The target was an AgmX/PglI C-terminal domain-containing protein from Myxococcota. Its binding site lay where a helical stretch runs beside a beta strand, forming a largely hydrophobic surface with an acidic loop at one edge. The binder was a nanobody.

Target sequence: MERAMTTYSKRMILALCLGGLAGCGGADETHEDHHTDNHTAGHETAPEPDDGLAIEGLMGTISEMAVSRALSPRMGRFAQCFAERYDDLDVVGGRIRFSFRLKTDGTVKWVFPQASTIGDRQTEACLVDVAQGTRFERPRGGEAEFTWPLAFDAPDDIRPPVNWDAARAEDAVAAHRSEVRSNCGRGPFMVTAYVSPGGEVKAAGVSTTEQTSSQGLDCVATAVAEWTMPDPGSYLAKVTFELP

Starting nanobody: QVQLVESGGGLVQTGGSLRLSCAASGRTFSIYAMGWFRQAPGKEREFVSSIYLSVDLTFYANSVKGRFTISRDNAKNTVYLQMNSLKAEDTAVYYCAAQAEPRIYSSSIESYRYWGQGTQVTVSS

Modelled complex:
């Protein structure tokens, strides 16, 4: 297999810059080391503002152009989330769709994975942290909501997991869904998991169509990681299924 | 919604150089990366190189590393492929392509939504 698609090996994914010209990633790495708590305390705990109109929503707008200007420069930071997991889980690949809500000053009120097939909650949490720390241009006319997709392809020299139909997870879902609902809250949750030979869940990622806290998603992923699934045989499998 | 127009192809001797250009127009804010593919007669279209438009990340096929350099000029919505030390094996139609979704690391042809019409590069001995 030629590695004709990249200029670096999988172990060199952290060297995302090429050549000795620019001291690679240095321009990106120094401004992002502090994104875990950029917001002032208490600013996003209030109920939705009352706009005084009986039928009109509170939604403002932000253009696709403004979203792209804010998120495109963050691509190196997003890439680091996958690079940090590579030694522990090199098969990771898939898509995540973020759902964002912006405050009127252009800071992120909340962001969560609305849909994800990444299959690793740690990676997803890292991606959400990068997204949460992004500063946007001010939306017009109120708070704005939008979605934003991001995909990641595992390196070509990594064998992709066997894709399972959701039916392969049905027995595990039936056995565990009441416990998950009781401990972690109601869905809807969409789960993607990697299942190792022998039926152990190696990693799980979680998304949902309704705004929720990271604690609920962490809870679900932790629970699913304890499940036993059918044995995929000699290589791991990847499965996406619902937890209503 | 995005149009891509290549230029700069032509006939060159082995060991020579060419510079390809690809100008993007239309809704260019919606594209995140641009790149080059090539197709020799009777062969499948293959990845050559790509560049992100907002960060300095570039990727090259192994067959062109060290000889080709991709660059961009965002003010002109244009990417360039500087091709040096050309070989007969580089003879192909070169296509510009653009990704319309944010994607980390992909040379997969299926991940590129927009394509130019191609420009011929012929390397003679």
């Amino acid at each position: 297999m030629e590695r004709a698609m990249t200029t670096y090996s999988k172990r060199m994914i952290l060297a995302l810059c090429l050549g000795g010209l620019a001291g690679c990633g240095g321009a990106d790495e120094t401004h992002e080391d502090h994104h875990t708590d950029n917001h002032t305390a208490g600013h996003e705990t209030a109920p939705e503002p009352d706009d005084g109109l009986a039928i009109e929503g509170l939604m403002g707008t932000i253009s696709e152009m403004a979203v792209s200007r804010a998120l495109s420069p963050r691509m190196g930071r997003f890439a680091q989330c996958f690079a940090e997991r590579y030694d522990d889980l090199d098969v990771v690949g898939g898509r995540i769709r973020f759902s964002f809500r912006l405050k009127t000053d252009g800071t992120v009120k909340w962001v969560f994975p609305q849909a994800s097939t990444i299959g690793d909650r740690q990676t997803e949490a890292c991606l959400v942290d990068v997204a949460q720390g992004t500063r946007f241009e001010r939306p017009r006319g109120g708070e704005a909501e939008f979605t934003w997709p991001l995909a990641f392809d595992a390196p070509d020299d990594i064998r992709p997991p066997v894709n399972w139909d959701a039916a392969r997870a049905e027995d595990a879902v039936a056995a565990h869904r009441s416990e998950v609902r009781s401990n972690c809250g109601r869905g809807p949750f969409m789960v993607t998991a990697y299942v190792s030979p022998g039926g152990e869940v190696k990693a799980a990622g979680v998304s949902t169509t309704e705004q929720t806290s990271s604690q609920g998603l962490d809870c679900v992923a932790t629970a699913v990681a304890e499940w036993t699934m059918p044995d995929p045989g000699s290589y791991l499998a990847k499965v996406t299924f619902e937890l209503p | 919604q995005v149009q891509l127009v290549e230029s700069g192809g032509g006939l060159v001797q082995t060991g020579g150089s060419l510079r390809l250009s690809c100008a993007a127009s239309g809704r260019t804010f919606s594209i995140y990366a641009m790149g080059w593919f090539r197709q020799a007669p009777g062969k499948e279209r293959e990845f050559v190189s790509s560049i992100y438009l907002s960060v300095d990340l570039t990727f090259y096929a192994n067959s062109v590393k060290g000889r080709f350099t991709i660059s961009r000029d965002n003010a002109k919505n244009t990417v360039y492929l500087q091709m040096n030390s050309l070989k007969a094996e580089d003879t192909a139609v070169y296509y510009c392509a653009a990704q319309a979704e944010p994607r980390i690391y992909s040379s997969s042809i299926e991940s590129y939504r927009y394509w130019g019409q191609g420009t011929q590069v012929t390397v003679s001995s």

All structures and binding outcomes here were computed, and none was measured. Residues are numbered sequentially along each chain, without an antibody scheme. Each design was made from, and compared with, the best so far, called the reference.

## Design 1: I104M + Y105W

In the binder's CDR3 loop, Ile104 nestled among the target's Phe78, Ala79, Phe82, Leu150 and Phe152, while Tyr105 rested on target Pro155. Predicted binding was weaker with the pair, which was dropped. Met104 reached target Met75 but lost Phe78, Phe82 and Leu150, and Trp105 moved to target Met12. Flexible methionine may have filled the hydrophobic patch less well than branched isoleucine, though either mutation could be responsible.

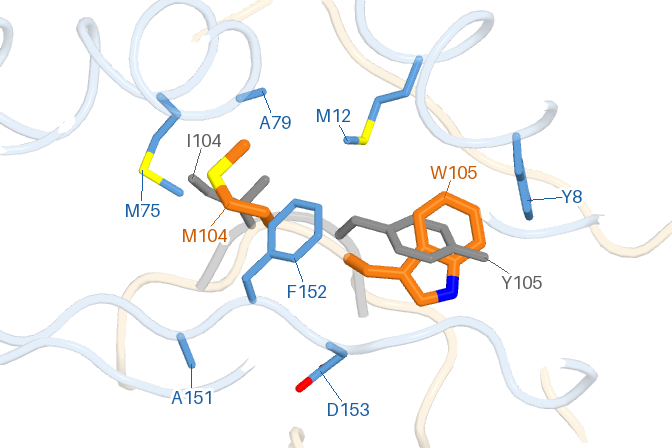
I104M + Y105W, with old side chains gray, new ones orange, and target residues, including Met12, Met75 and Phe152, blue. Each close-up shows one of several predicted models, with close polar atoms joined by dashes; the text goes by what most predictions agree on, which may be fewer bonds.

## Design 2: R27Y + L57I

Arg27 in CDR1 formed a salt bridge with target Glu64, and Leu57 in CDR2 leaned on target Leu16. The mutations were predicted to be tolerated, leaving the reference unchanged. Tyr27 found no lasting partner and Ile57 only grazed target Gly76, suggesting that neither original contact was essential at this stage.

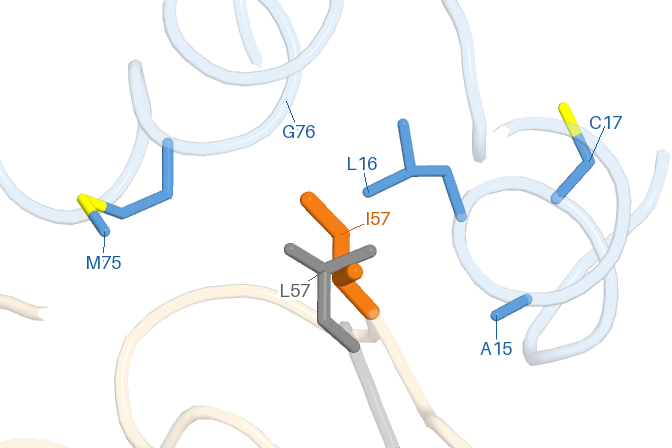
L57I near target Leu16, Met75 and Gly76.

## Design 3: E101I + Y105H

Glu101 in CDR3 paired with target Arg95, and Tyr105 lay against target Pro155. This design was inferior by the score and was set aside. Ile101 traded the salt bridge for contact with target Pro149, while His105 touched target Tyr8, Met12 and Pro155. The lost charge pair or the accompanying shift in pose might explain the decline.

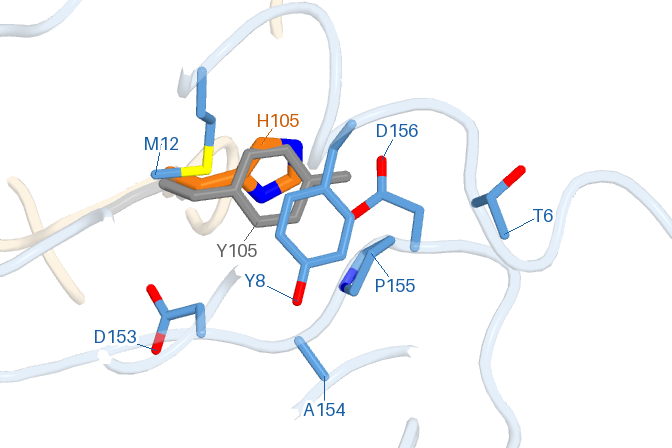
Y105H with target Tyr8, Met12 and Pro155.

## Design 4: Y32L + Y52F + I104G

Tyr32 in CDR1 hydrogen-bonded to target Ser68 and Trp148, Tyr52 in CDR2 met target Met75, and Ile104 filled the hydrophobic patch. The combination was predicted to be severely damaging and was discarded. No reliable pose emerged. Removing both Tyr32's hydroxyl and Ile104's side chain plausibly undermined two anchors at once.

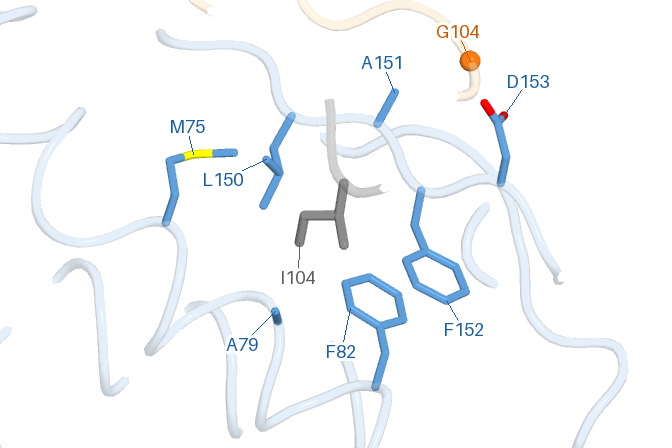
I104G laid onto the reference's pose, with target Phe82, Leu150 and Phe152.

## Design 5: R103K + I104V

Next to Ile104 and its hydrophobic contacts, binder Arg103 made a salt bridge with target Asp153. These conservative mutations were predicted to weaken binding and were not kept. Lys103 preserved the bridge but no longer packed against the aspartate, and Val104 retained all of isoleucine's partners. The smaller side chains may have fitted the same surface more loosely.

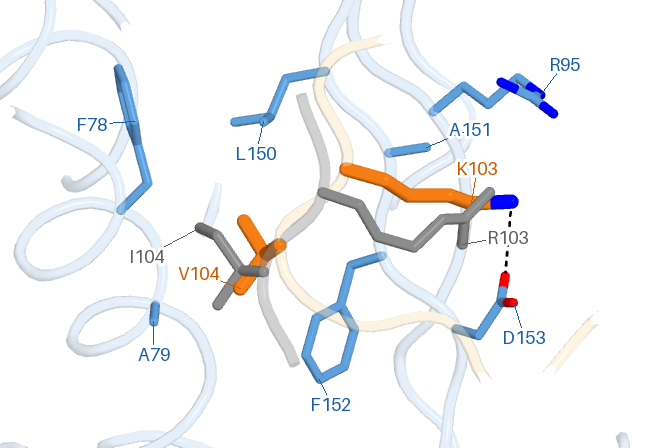
R103K + I104V with target Phe78, Leu150, Phe152 and Asp153.

## Design 6: Y105G + S107T

Binder Tyr105 sat on target Pro155, while Ser107, further along CDR3, skimmed target Asp156. The pair was predicted to be advantageous and became the reference. Gly105 only brushed target Tyr8 and Asp153, and Thr107 stayed in light contact with target Asp156. The pose shifted, so shedding a bulky ring may have let the loop settle better, although threonine could also have contributed.

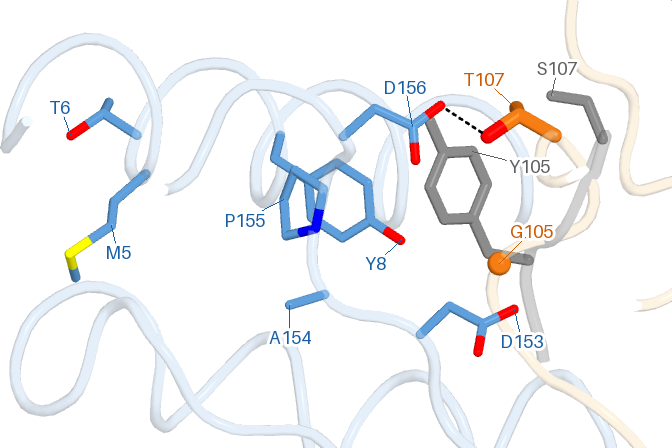
Y105G + S107T near target Tyr8, Asp153, Pro155 and Asp156.

## Design 7: S30G

Ser30 in CDR1 made only glancing contact with target Glu64. Predicted binding was about the same with glycine, and serine stayed. Gly30 had no consistent target contact, which fits a peripheral position with little to lose.

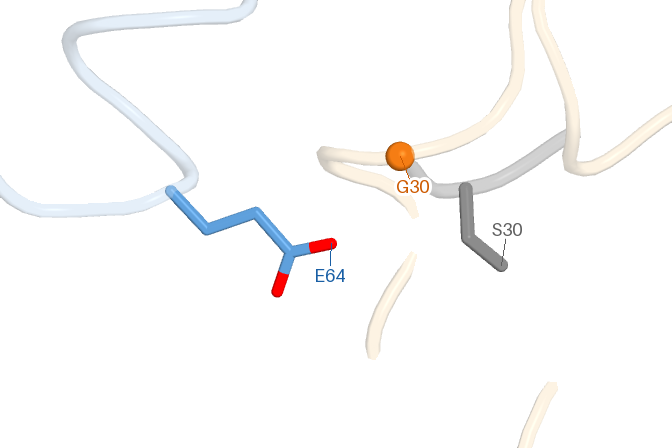
S30G beside target Glu64.

## Design 8: Y52F + S54A + S111F

In CDR2, Tyr52 touched target Met75 and Ser54 sat against target Ser72 and Pro73. Ser111 in CDR3 just reached target Asp153. Together the mutations were predicted to strengthen binding, and all were carried forward. Each new residue kept the same partners in an adjusted pose. Removing the hydroxyls at 52 and 54 may have suited the nonpolar methionine and proline, since burying an unpaired polar group is costly, but no mutation was tested alone.

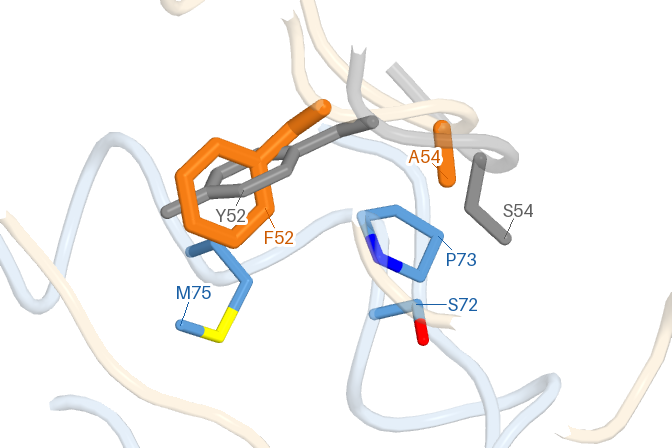
Y52F + S54A with target Ser72, Pro73 and Met75.

## Design 9: Y32V + P102A

Binder Tyr32 contacted target Ser72 and hydrogen-bonded to Trp148. Pro102 in CDR3 fitted against target Met75, Trp148, Pro149 and Leu150, with a backbone hydrogen bond to Ala151. Predicted binding was far weaker, so the reference stood. The nanobody could not be placed with confidence. Both original rings met the same target tryptophan, and losing them together probably hollowed out the middle of the interface.

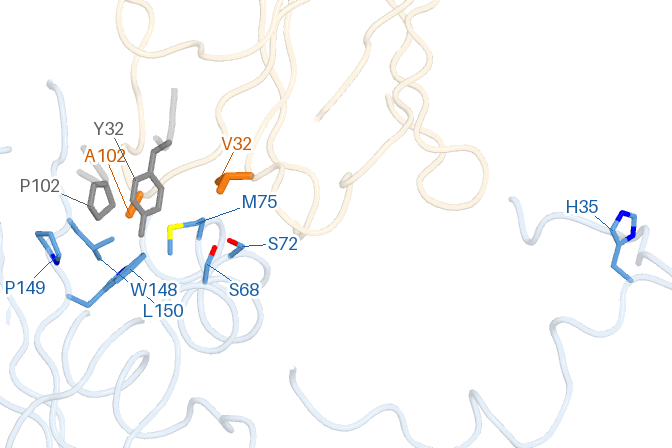
Y32V + P102A with target Ser72, Met75, Trp148 and Pro149.

## Design 10: I109P

Ile109 in CDR3 had no stable contact with the target. Proline was predicted to boost binding and was adopted. Pro109 had no steady partner either, while binder Glu101 lost its salt bridge to target Arg95 and binder Arg103 lost its close approach to that same positive charge. Proline restricts the backbone and may have favored a useful loop shape, but direct contacts did not explain the gain.

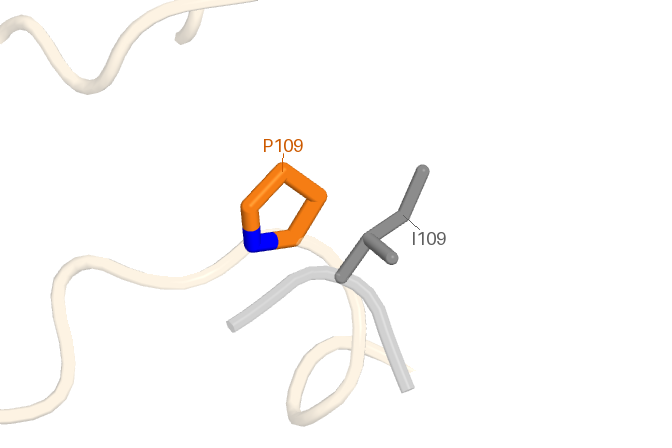
I109P, with no target residue close enough to be drawn.

## Design 11: Y32A + L57K + F59W

Binder Tyr32 now lay against target Ser72, Met75 and Trp148. In CDR2, Leu57 lightly touched target Leu16, Met75 and Ala79, and Phe59 rested on target Met12. The design was far inferior by the score and was abandoned. Without a dependable pose, the cause remained uncertain: the missing tyrosine, a charge near nonpolar residues and a bulkier ring were all candidates.

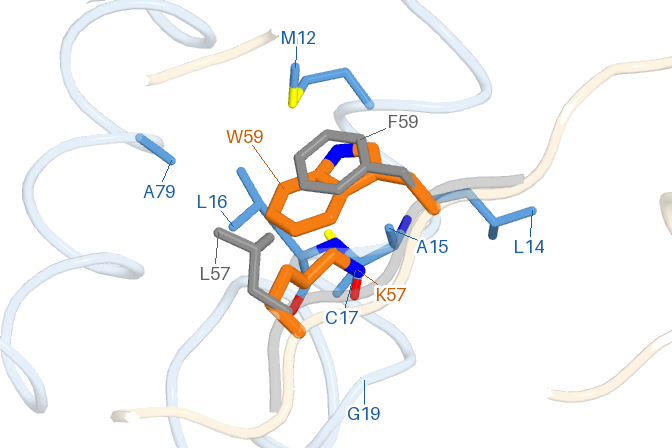
L57K + F59W laid onto the reference's pose, with target Met12, Leu16 and Ala79.

## Design 12: F29Y + Y32W + F59P

Phe29 in CDR1 contacted target Met65, Tyr32 hydrogen-bonded to target Trp148, and Phe59 met target Met12. The mutations were predicted to diminish binding sharply and were rejected. Tyr29 added target Glu64, Trp32 packed in tyrosine's place without its hydrogen bond, and Pro59 scarcely reached the target. Elsewhere, binder Phe52 lost target Met75 and binder Ile104 lost target Phe78. The larger ring may have displaced the nanobody, or proline may have distorted CDR2.

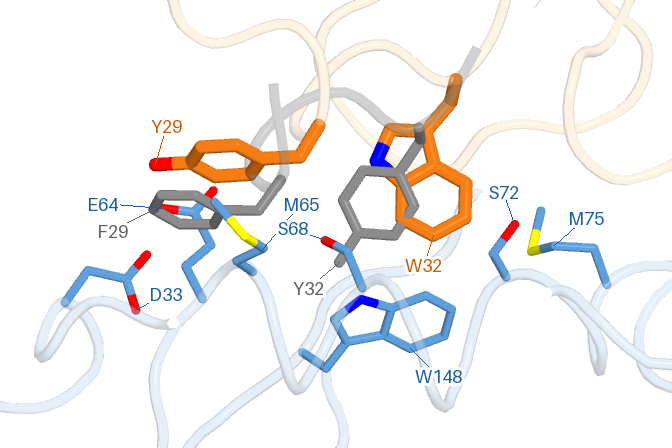
F29Y + Y32W with target Glu64, Met65, Ser68 and Trp148.

## Design 13: V55S + A100L

Val55 in CDR2 brushed target Ser72, Pro73, Met75 and Gly76, whereas Ala100 in CDR3 had no regular target partner. This design was superior by the score and became the reference. Ser55 kept the same faint contacts and Leu100 gained none, leaving no direct explanation. The pose moved, perhaps because the loops were supported differently.

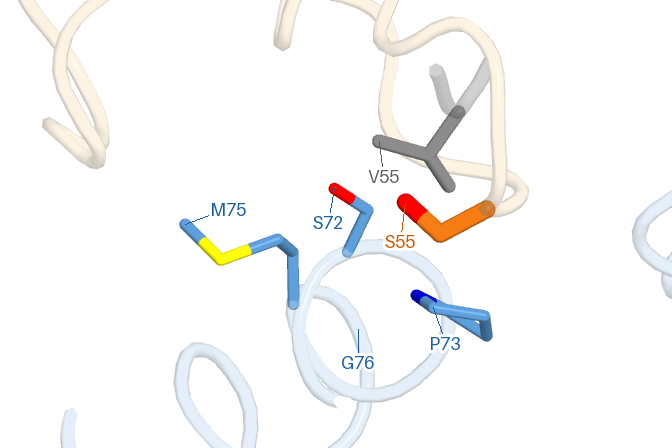
V55S near target Ser72, Pro73, Met75 and Gly76.

## Design 14: L57A + T58S

By now binder Leu57 had settled onto target Met75, Gly76 and Ala79, with neighboring Thr58 grazing target Ala15, Leu16 and Cys17. Trimming both was predicted to be damaging, and neither change was retained. Ala57 and Ser58 made only marginal contacts. Alanine was probably too short to cover the helix, a loss that new CDR3 contacts with target Asp153 apparently did not offset.

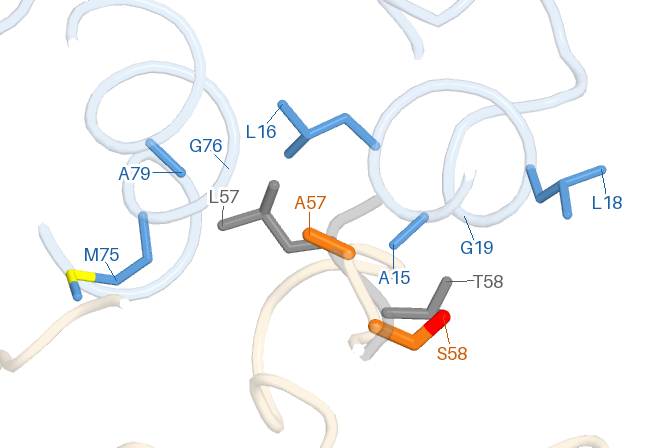
L57A + T58S with target Ala15, Met75, Gly76 and Ala79.

## Design 15: A54N + L57F + P102D

Binder Ala54 sat against target Ser72 and Pro73, Leu57 covered the adjoining helical surface, and Pro102 lay between target Met75 and the strand carrying Trp148. The trio was predicted to weaken binding greatly and was dropped. No trustworthy pose was found. A charged aspartate in proline's nonpolar niche was a likely liability, though the larger CDR2 residues could also have crowded the helix.

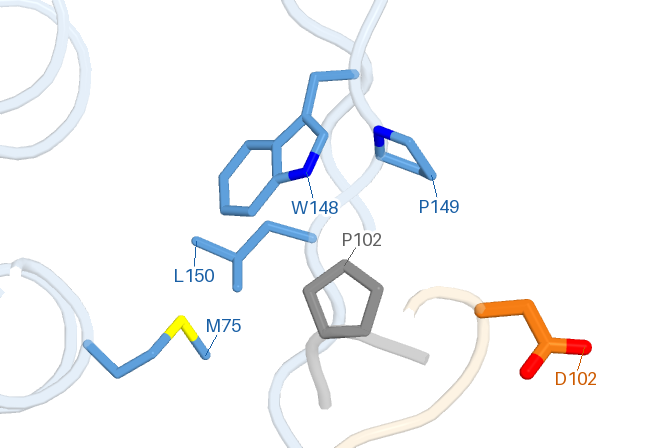
P102D laid onto the reference's pose, with target Met75, Trp148, Pro149 and Leu150.

## Design 16: F59L

Phe59 in CDR2 now leaned on target Leu16. Leucine was predicted to be tolerated but did not displace the reference. Leu59 merely skimmed target Ala15, suggesting that the aromatic contact had contributed little.

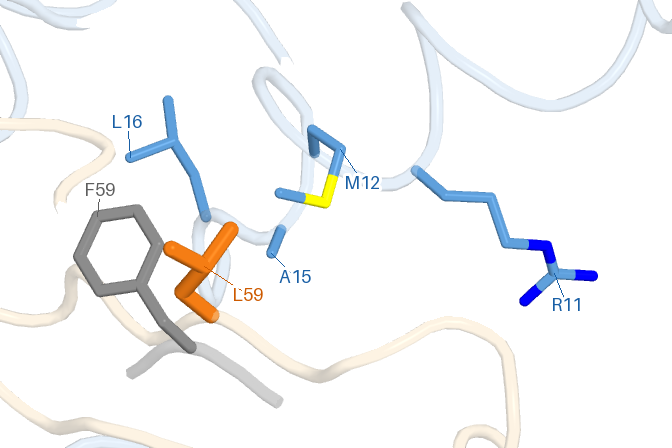
F59L near target Met12, Ala15 and Leu16.

## The final design

Design 13 was the best overall, with a confidently modelled interface and far stronger predicted binding than the start. It carried Y52F + S54A + V55S + A100L + Y105G + S107T + I109P + S111F.

Final nanobody: QVQLVESGGGLVQTGGSLRLSCAASGRTFSIYAMGWFRQAPGKEREFVSSIFLASDLTFYANSVKGRFTISRDNAKNTVYLQMNSLKAEDTAVYYCAAQLEPRIGSTSPEFYRYWGQGTQVTVSS

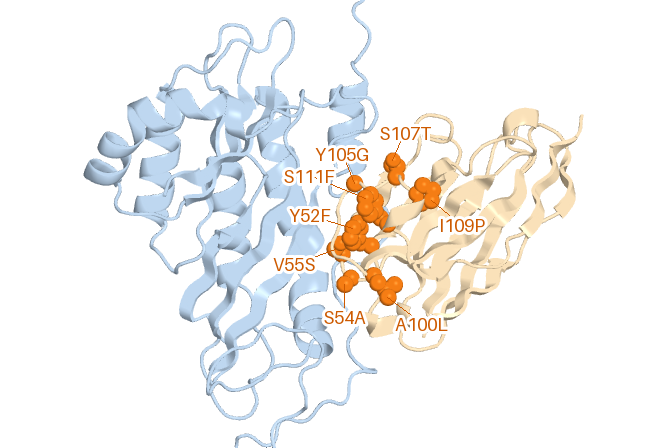
The final complex, with the target pale blue, the binder pale orange and side chains that differ from the start as orange spheres.

## What this target wants

The predictions favored keeping the binder's central contacts. These were Tyr32, whose ring and hydroxyl engaged target Trp148 and Ser68, the nonpolar Pro102 beside target Met75, and the branched Ile104 in the hydrophobic patch. The latter two also made backbone hydrogen bonds to target Ala151. Around them, Arg103 supplied a positive charge for target Asp153, Thr107 hydrogen-bonded to target Asp156, and Leu57 covered the helix.

Predicted gains came around this core, in designs with nonpolar Phe52 and small Ala54 facing the helix, and with glycine at 105 and proline at 109 in CDR3. Binder positions 30 and 59 each accepted a smaller residue. Every design that altered Tyr32, Pro102 or Ile104 fared worse, although always alongside other mutations. The predictions therefore argued against shrinking those residues, enlarging Tyr32, or placing a charge against the target's hydrophobic surface.